# Nanobody design against flagellar protein FliS

The target is the flagellar protein FliS from Symmachiella.

Target sequence: MPAADQYLETQVLTAPPEQLHMLVVDGALRFARLGVQALGEANYELSHESFSRSREFVNELINGLKADGDEAMVVNLQAVFGFVYRALVDADGERDAQAATDAIKILEQHRQTWVELMEKISSERPATSTPTPHHALLDEQESPSRSWVS

Starting nanobody, numbered sequentially along the chain: QVQLQQSGGGLVQAGGSLRLSCAASGRTLDILSSGWFRQAPGKEREFVGGINLVDDSTTYADSVRGRFTISRDDAKATVYLQMNSLKPEDTAVYYCATSNNLLIPTSSEDYDIWGQGTQVTVSS

The predicted pose of the binder on its target:
């Protein structure tokens, strides 16, 4: 049944878009790191499953690059996440811990860049972004019928 | 399919400590969050706390915050509930549960797989 699809849509509807992006990046990192750990323990079944799961999160990062930013940033991020995806394929198929470590480093750099960007945007919105006491601004944060991704 | 095996309960005096374990087996990489619930006799099941297995963030019910700690061991697919400074009102059957939700659900109907339950009894 399509329970997994409803599950993902519910999560998206209940979280801020910047928080959800960070969770997806952190998911990719978590399972890539587990894959490397499993390789070091010669647990190849866990390593394969972990790298596969990490690639699923990276694919969600790629799918989330709809027209949310300018076109140059989208193209650059597609290339970055595409590289990460291929590195995780090599880590899995060739049992190549260095390929996974490279992917992890790139994801960590992206994570830090995203944190710094979100902090900059937040600091540039102080007075003019302060909501008024009534509900006019809350209409933009509509209840769960709107998703940040779609 | 995921199966959850609980352990670690028992009888303890007030002020004491216990650690509950919840070991998952099967397709455990589909699990994205885990929660602990408890049910005392004659009461409804209540959320105790949970952990996001993606970023390790935790949340706790007010009644246990500061006394209970949730942690996990990734390689063993096991989640722990460390219960300190136990009180008689903590006496209950404790349940662990898991979800594919990227956020920690606090409602029991949002959890898919449940452990068998572990009795914790705190005497005065």

All structures and binding effects described here come from prediction rather than measurement.

## Step 1: L53W and D55N

Taken together, L53W and D55N in CDR2 are predicted to favor binding strongly. The starting nanobody cannot be placed reliably, but now its W53 forms a backbone hydrogen bond to target R30, and its N55 rests against target D26. Removing a negative charge beside D26 plausibly helps, although neither change is tested alone. Both are carried forward.

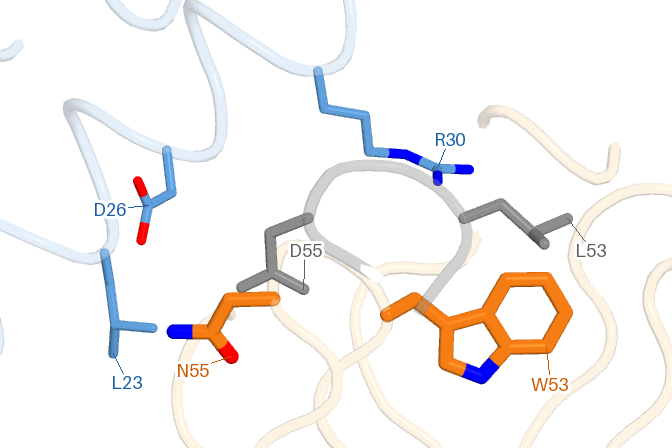
D55N and L53W near target L23, D26 and R30, with old side chains gray, new ones orange and target residues blue. The close-ups each come from a single predicted structure, whose polar contacts are dashed; a bond that most other predictions lack is treated as absent in the text.

## Step 2: L29G

With L29G, the binder is expected to bind much less tightly. This CDR1 leucine lies against target F31, L46 and E49, and with glycine no reliable complex emerges. The lost side chain probably serves as a hydrophobic anchor.

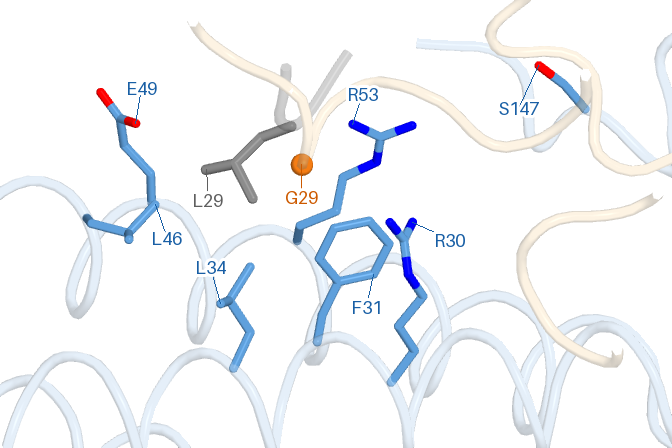
L29G with target F31, L46 and E49.

## Step 3: L32F and N100S

Compared with the best design so far, the binder carrying L32F and N100S shows a large loss of predicted affinity. L32 in CDR1 contacts target F31 and F57, while N100 in CDR3 contacts target V149. The variant has no dependable placement. Phenylalanine may crowd the aromatic pair, but the two effects cannot be separated.

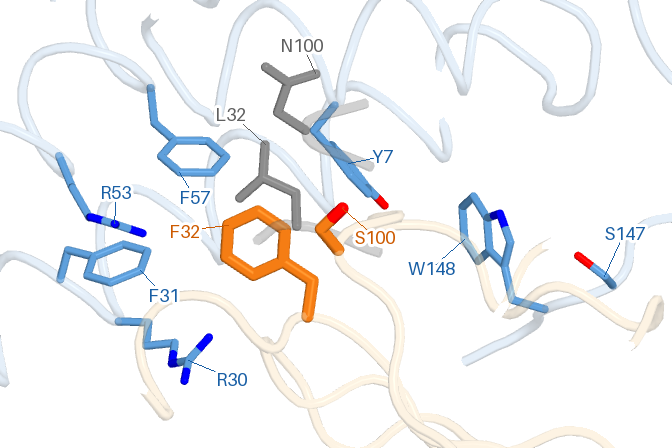
L32F and N100S with target F31, F57 and W148.

## Step 4: N52H

Computed scoring places N52H above the best design so far. In CDR2, asparagine only grazes target L23, whereas histidine settles against L23 and S150, probably because its ring offers a broader surface. As the binder shifts, its V54 reaches target R30, its N55 hydrogen-bonds to target D26, and its T106 meets target V149. The change is kept.

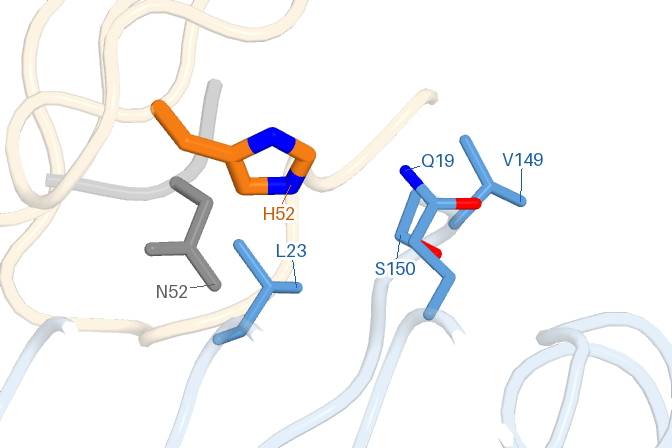
N52H with target L23, V149 and S150.

## Step 5: N100R and N101K

Here N100R and N101K raise predicted binding. Neither CDR3 asparagine has a persistent target contact at this stage. R100 also finds none, but K101 lies against target Y7, which may suit lysine's long aliphatic stem. The binder moves, giving up the contacts from its H52 to target S150 and its T106 to target V149. Neither change can be credited alone, and both are retained.

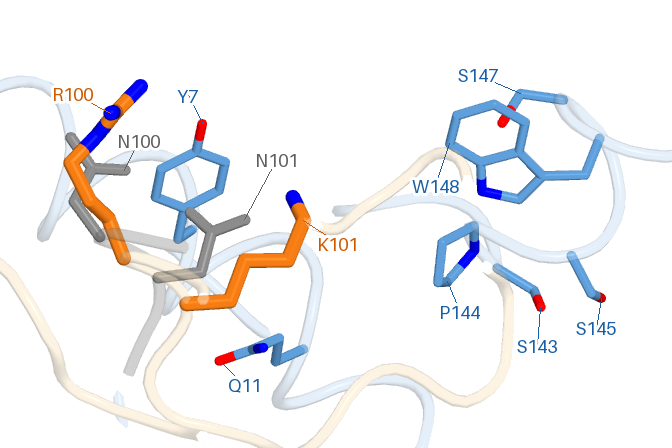
N101K and N100R with target Y7 and Q11.

## Step 6: L103N

The L103N mutant looks like a setback in the model. The CDR3 leucine sits on target Q11 and A15, whereas asparagine contacts target L138 instead, and the displaced binder's K101 leaves target Y7. A nonpolar side chain seems better suited to this patch.

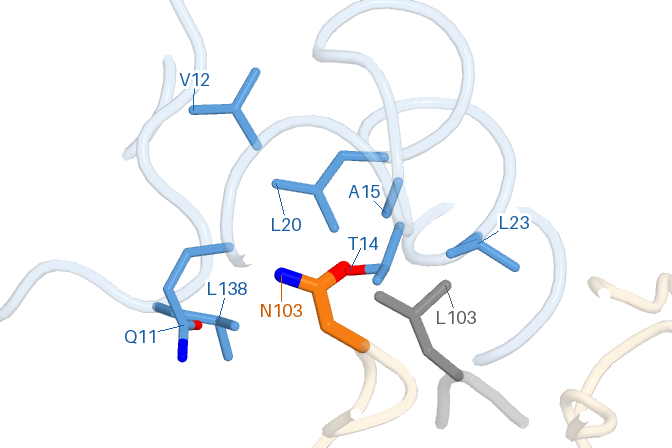
L103N with target Q11, A15 and L138.

## Step 7: V54G and R100P

Taken together, V54G and R100P are predicted to disfavor binding strongly. V54 in CDR2 covers target L23, D26, G27 and R30, while glycine only brushes D26 and R30. Binder position 100 lacks a stable contact either way.

After a shift, target R30 gains backbone hydrogen bonds with binder T28 and I31 and contact with W53. It loses its salt bridge to framework D74, though also its proximity to like-charged R72, and binder L29 leaves target L46. Lost valine packing is a plausible cause, but proline may also distort CDR3.

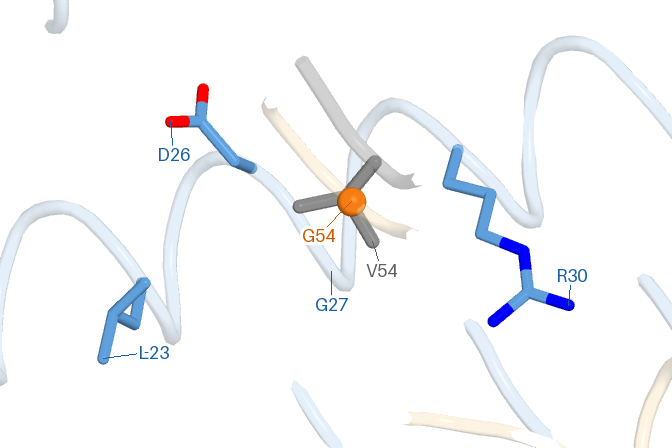
V54G with target L23, D26, G27 and R30.

## Step 8: L29T and K101S

With L29T and K101S, the binder is expected to bind less tightly. Its orientation alters, and T29 touches target L34 in place of leucine's contacts with target F31, L46 and E49 and backbone hydrogen bond to target R53. S101 trades target Y7 for glancing contact with R146 and W148. Either shorter side chain could be responsible.

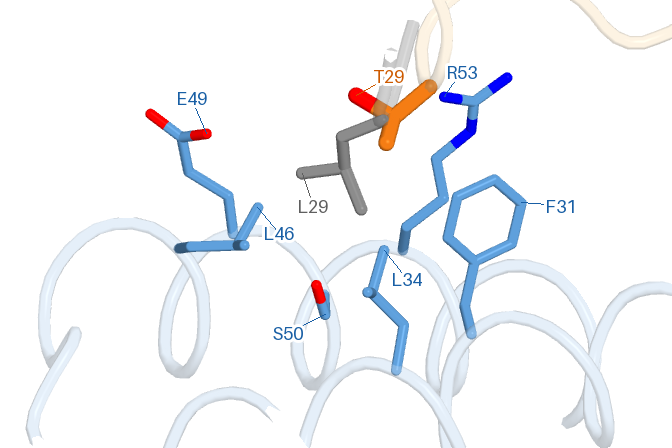
L29T with target F31, L34, L46, E49 and R53.

## Step 9: L29W and L32F

Relative to the best design so far, the binder carrying L29W and L32F shows a large drop in predicted affinity. Both CDR1 leucines adjoin target F31, and with aromatic rings in their place the binding geometry becomes uncertain. Excess bulk at either position is a possible reason.

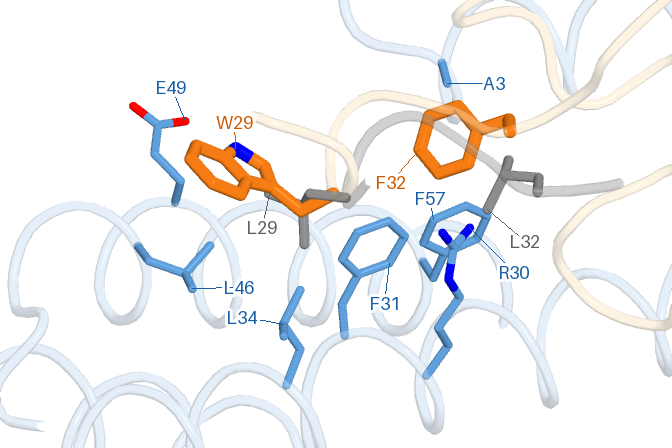
L29W and L32F with target F31, L46 and F57.

## Step 10: R27S

Computed scoring puts R27S about level with the best design so far. Serine gives up this CDR1 arginine's salt bridge to target E49, and binder K101 slips off target Y7. The ion pair appears dispensable, perhaps because water competes for both charges. The change is not adopted.

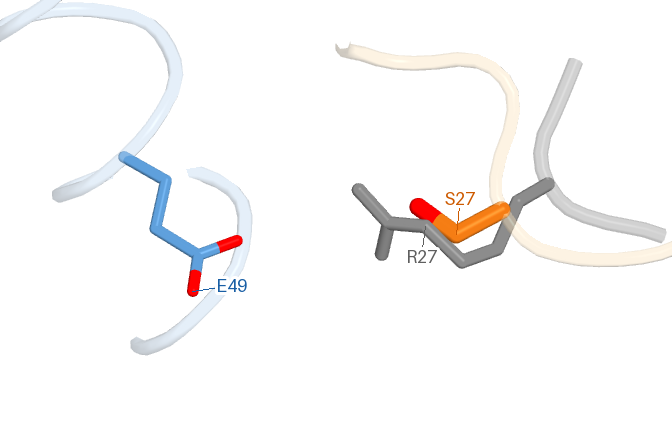
R27S with target E49.

## Step 11: L29Y

Here L29Y lowers predicted binding. Tyrosine still contacts target L46 and E49 and adds a hydrogen bond to E49, but loses target F31 and the backbone bond to target R53. In the shifted complex, binder W53 gains a backbone hydrogen bond to target R30, while binder K101 leaves target Y7. The new polar contacts apparently do not make up for leucine's fit.

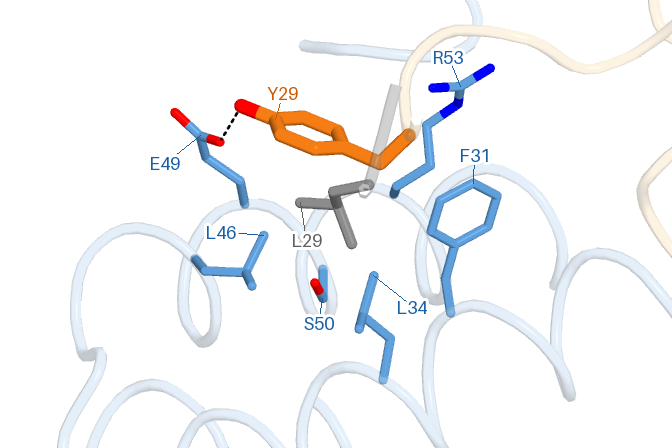
L29Y with target F31, L46, E49 and R53.

## Step 12: L32A

The L32A mutant looks like a large step backward in the model. Alanine keeps no lasting target contact, probably being too short to reach target F31 and F57. The binder moves, separating its L29 from target L46 and its K101 from target Y7.

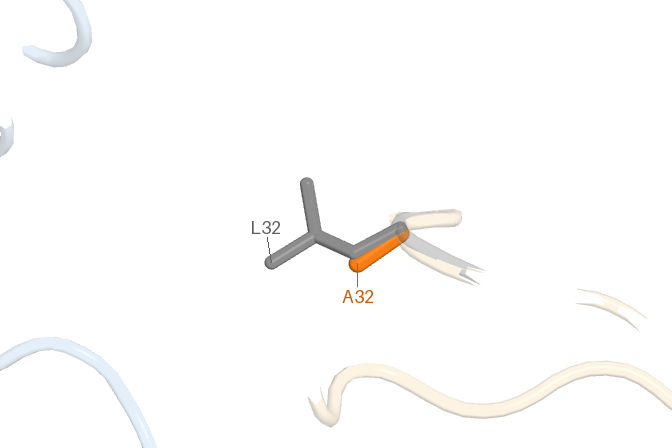
L32A, with the old binder laid onto the new pose and no target residue close enough to draw.

## Step 13: S57I and R100L

Taken together, S57I and R100L appear to disfavor binding in the prediction. S57 in CDR2 skims target L23, but neither I57 nor L100 engages the target consistently. The binder shifts and its K101 loses target Y7. Contacts at the changed positions do little to explain the decline.

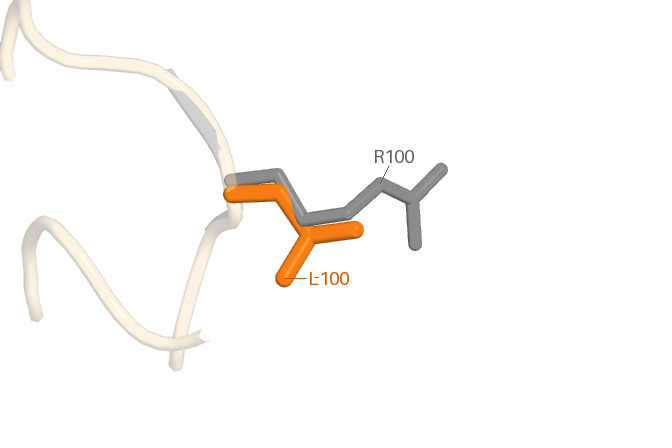
R100L, with the old binder laid onto the new pose and no target residue near enough to draw.

## Step 14: L32G and R100H

With L32G and R100H, the binder is expected to bind far less tightly. Glycine removes the side chain contacting target F31 and F57, and the complex cannot be modelled reliably. Since binder R100 has no regular partner, losing the leucine is the likelier cause, though this step does not isolate it.

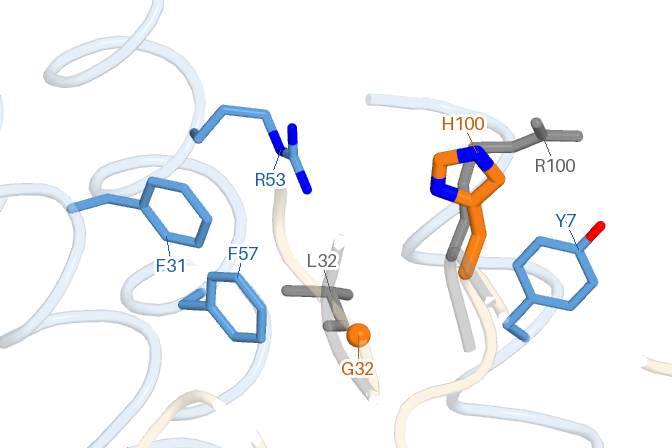
R100H and L32G laid onto the earlier design's pose, with target Y7, F31, R53 and F57.

## Step 15: R100H and L102F

Against the best design so far, the binder carrying R100H and L102F shows a large loss of predicted affinity. H100 holds no target contact. In CDR3, L102 meets target L8, L23 and F57, while phenylalanine keeps L23 and F57 but exchanges L8 for L20 and V24. Binder L29 loses target E49, and binder K101 loses target Y7. The larger ring may push the binder out of position, although H100 could contribute.

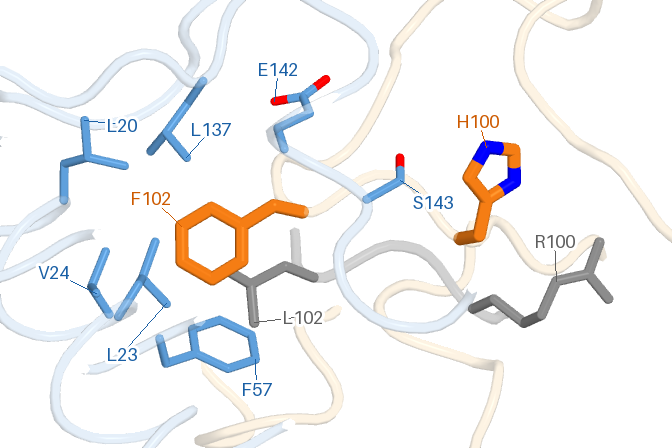
L102F and R100H with target L20, L23, V24 and F57.

## Step 16: L29Y and L103D

Computed scoring places L29Y with L103D far below the best design so far. No trustworthy arrangement replaces the leucine contacts around target F31 and A15. L29Y alone costs less, suggesting that a charge on the Q11 and A15 patch adds its own penalty.

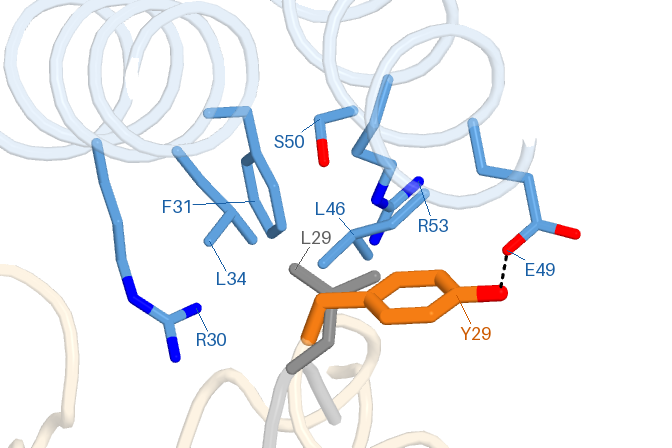
L29Y with target F31, L46, E49 and R53.

## Step 17: L32S

Here L32S sharply lowers predicted binding. The binder is displaced, with its S32 touching target Y7 instead of F31 and F57, and its K101 losing Y7. A small polar side chain seems a poor partner for the two phenylalanines.

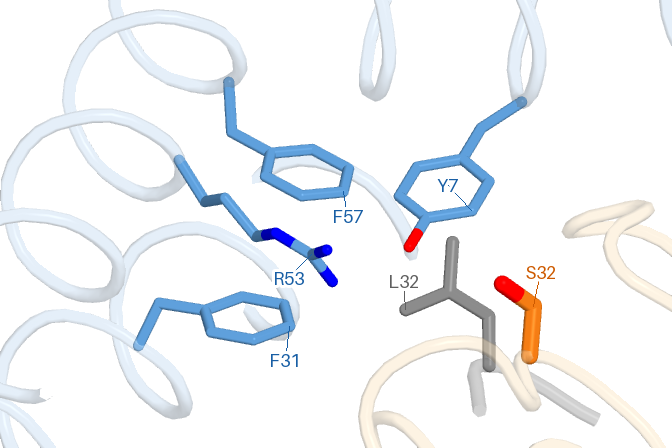
L32S with target Y7, F31 and F57.

## The final design and what FliS favors

The best design overall comes from step 5 and carries N52H, L53W, D55N, N100R and N101K. Its interface is modelled with confidence, and it is predicted to bind far better than the starting nanobody.

Final sequence: QVQLQQSGGGLVQAGGSLRLSCAASGRTLDILSSGWFRQAPGKEREFVGGIHWVNDSTTYADSVRGRFTISRDDAKATVYLQMNSLKPEDTAVYYCATSRKLLIPTSSEDYDIWGQGTQVTVSS

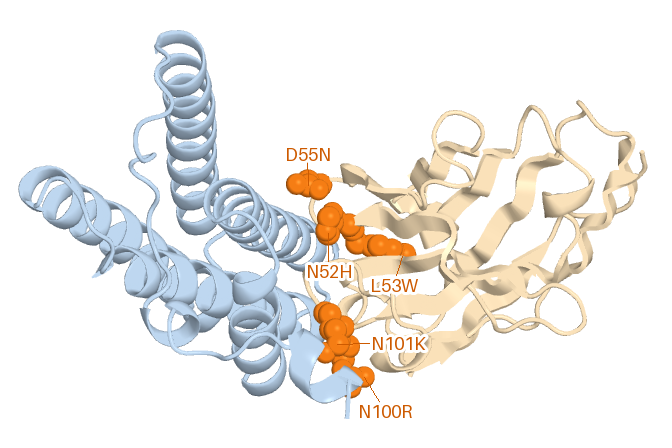
The whole final complex, with the target pale blue, the binder pale orange and side chains that differ from the start as orange spheres.

The predictions favor medium-sized aliphatic side chains against a largely helical face of FliS. The clearest cases are binder L29 on target F31 and L46, binder L32 on target F31 and F57, and binder L103 on target Q11 and A15. Paired changes also suggest keeping binder L102 against target L8, L23 and F57, and binder V54 over target G27.

Around this core, the models favor histidine at binder position 52 against target L23. With less direct evidence, they favor neutral N55 beside target D26 and long K101 on target Y7. Binder D30 and D74 form salt bridges with target R53 and R30, respectively, but are untested, while the bridge from binder R27 appears optional.

The predictions argue against shrinking the leucine anchors, making them polar or charged, or enlarging them into aromatics, even when the replacement gains a hydrogen bond.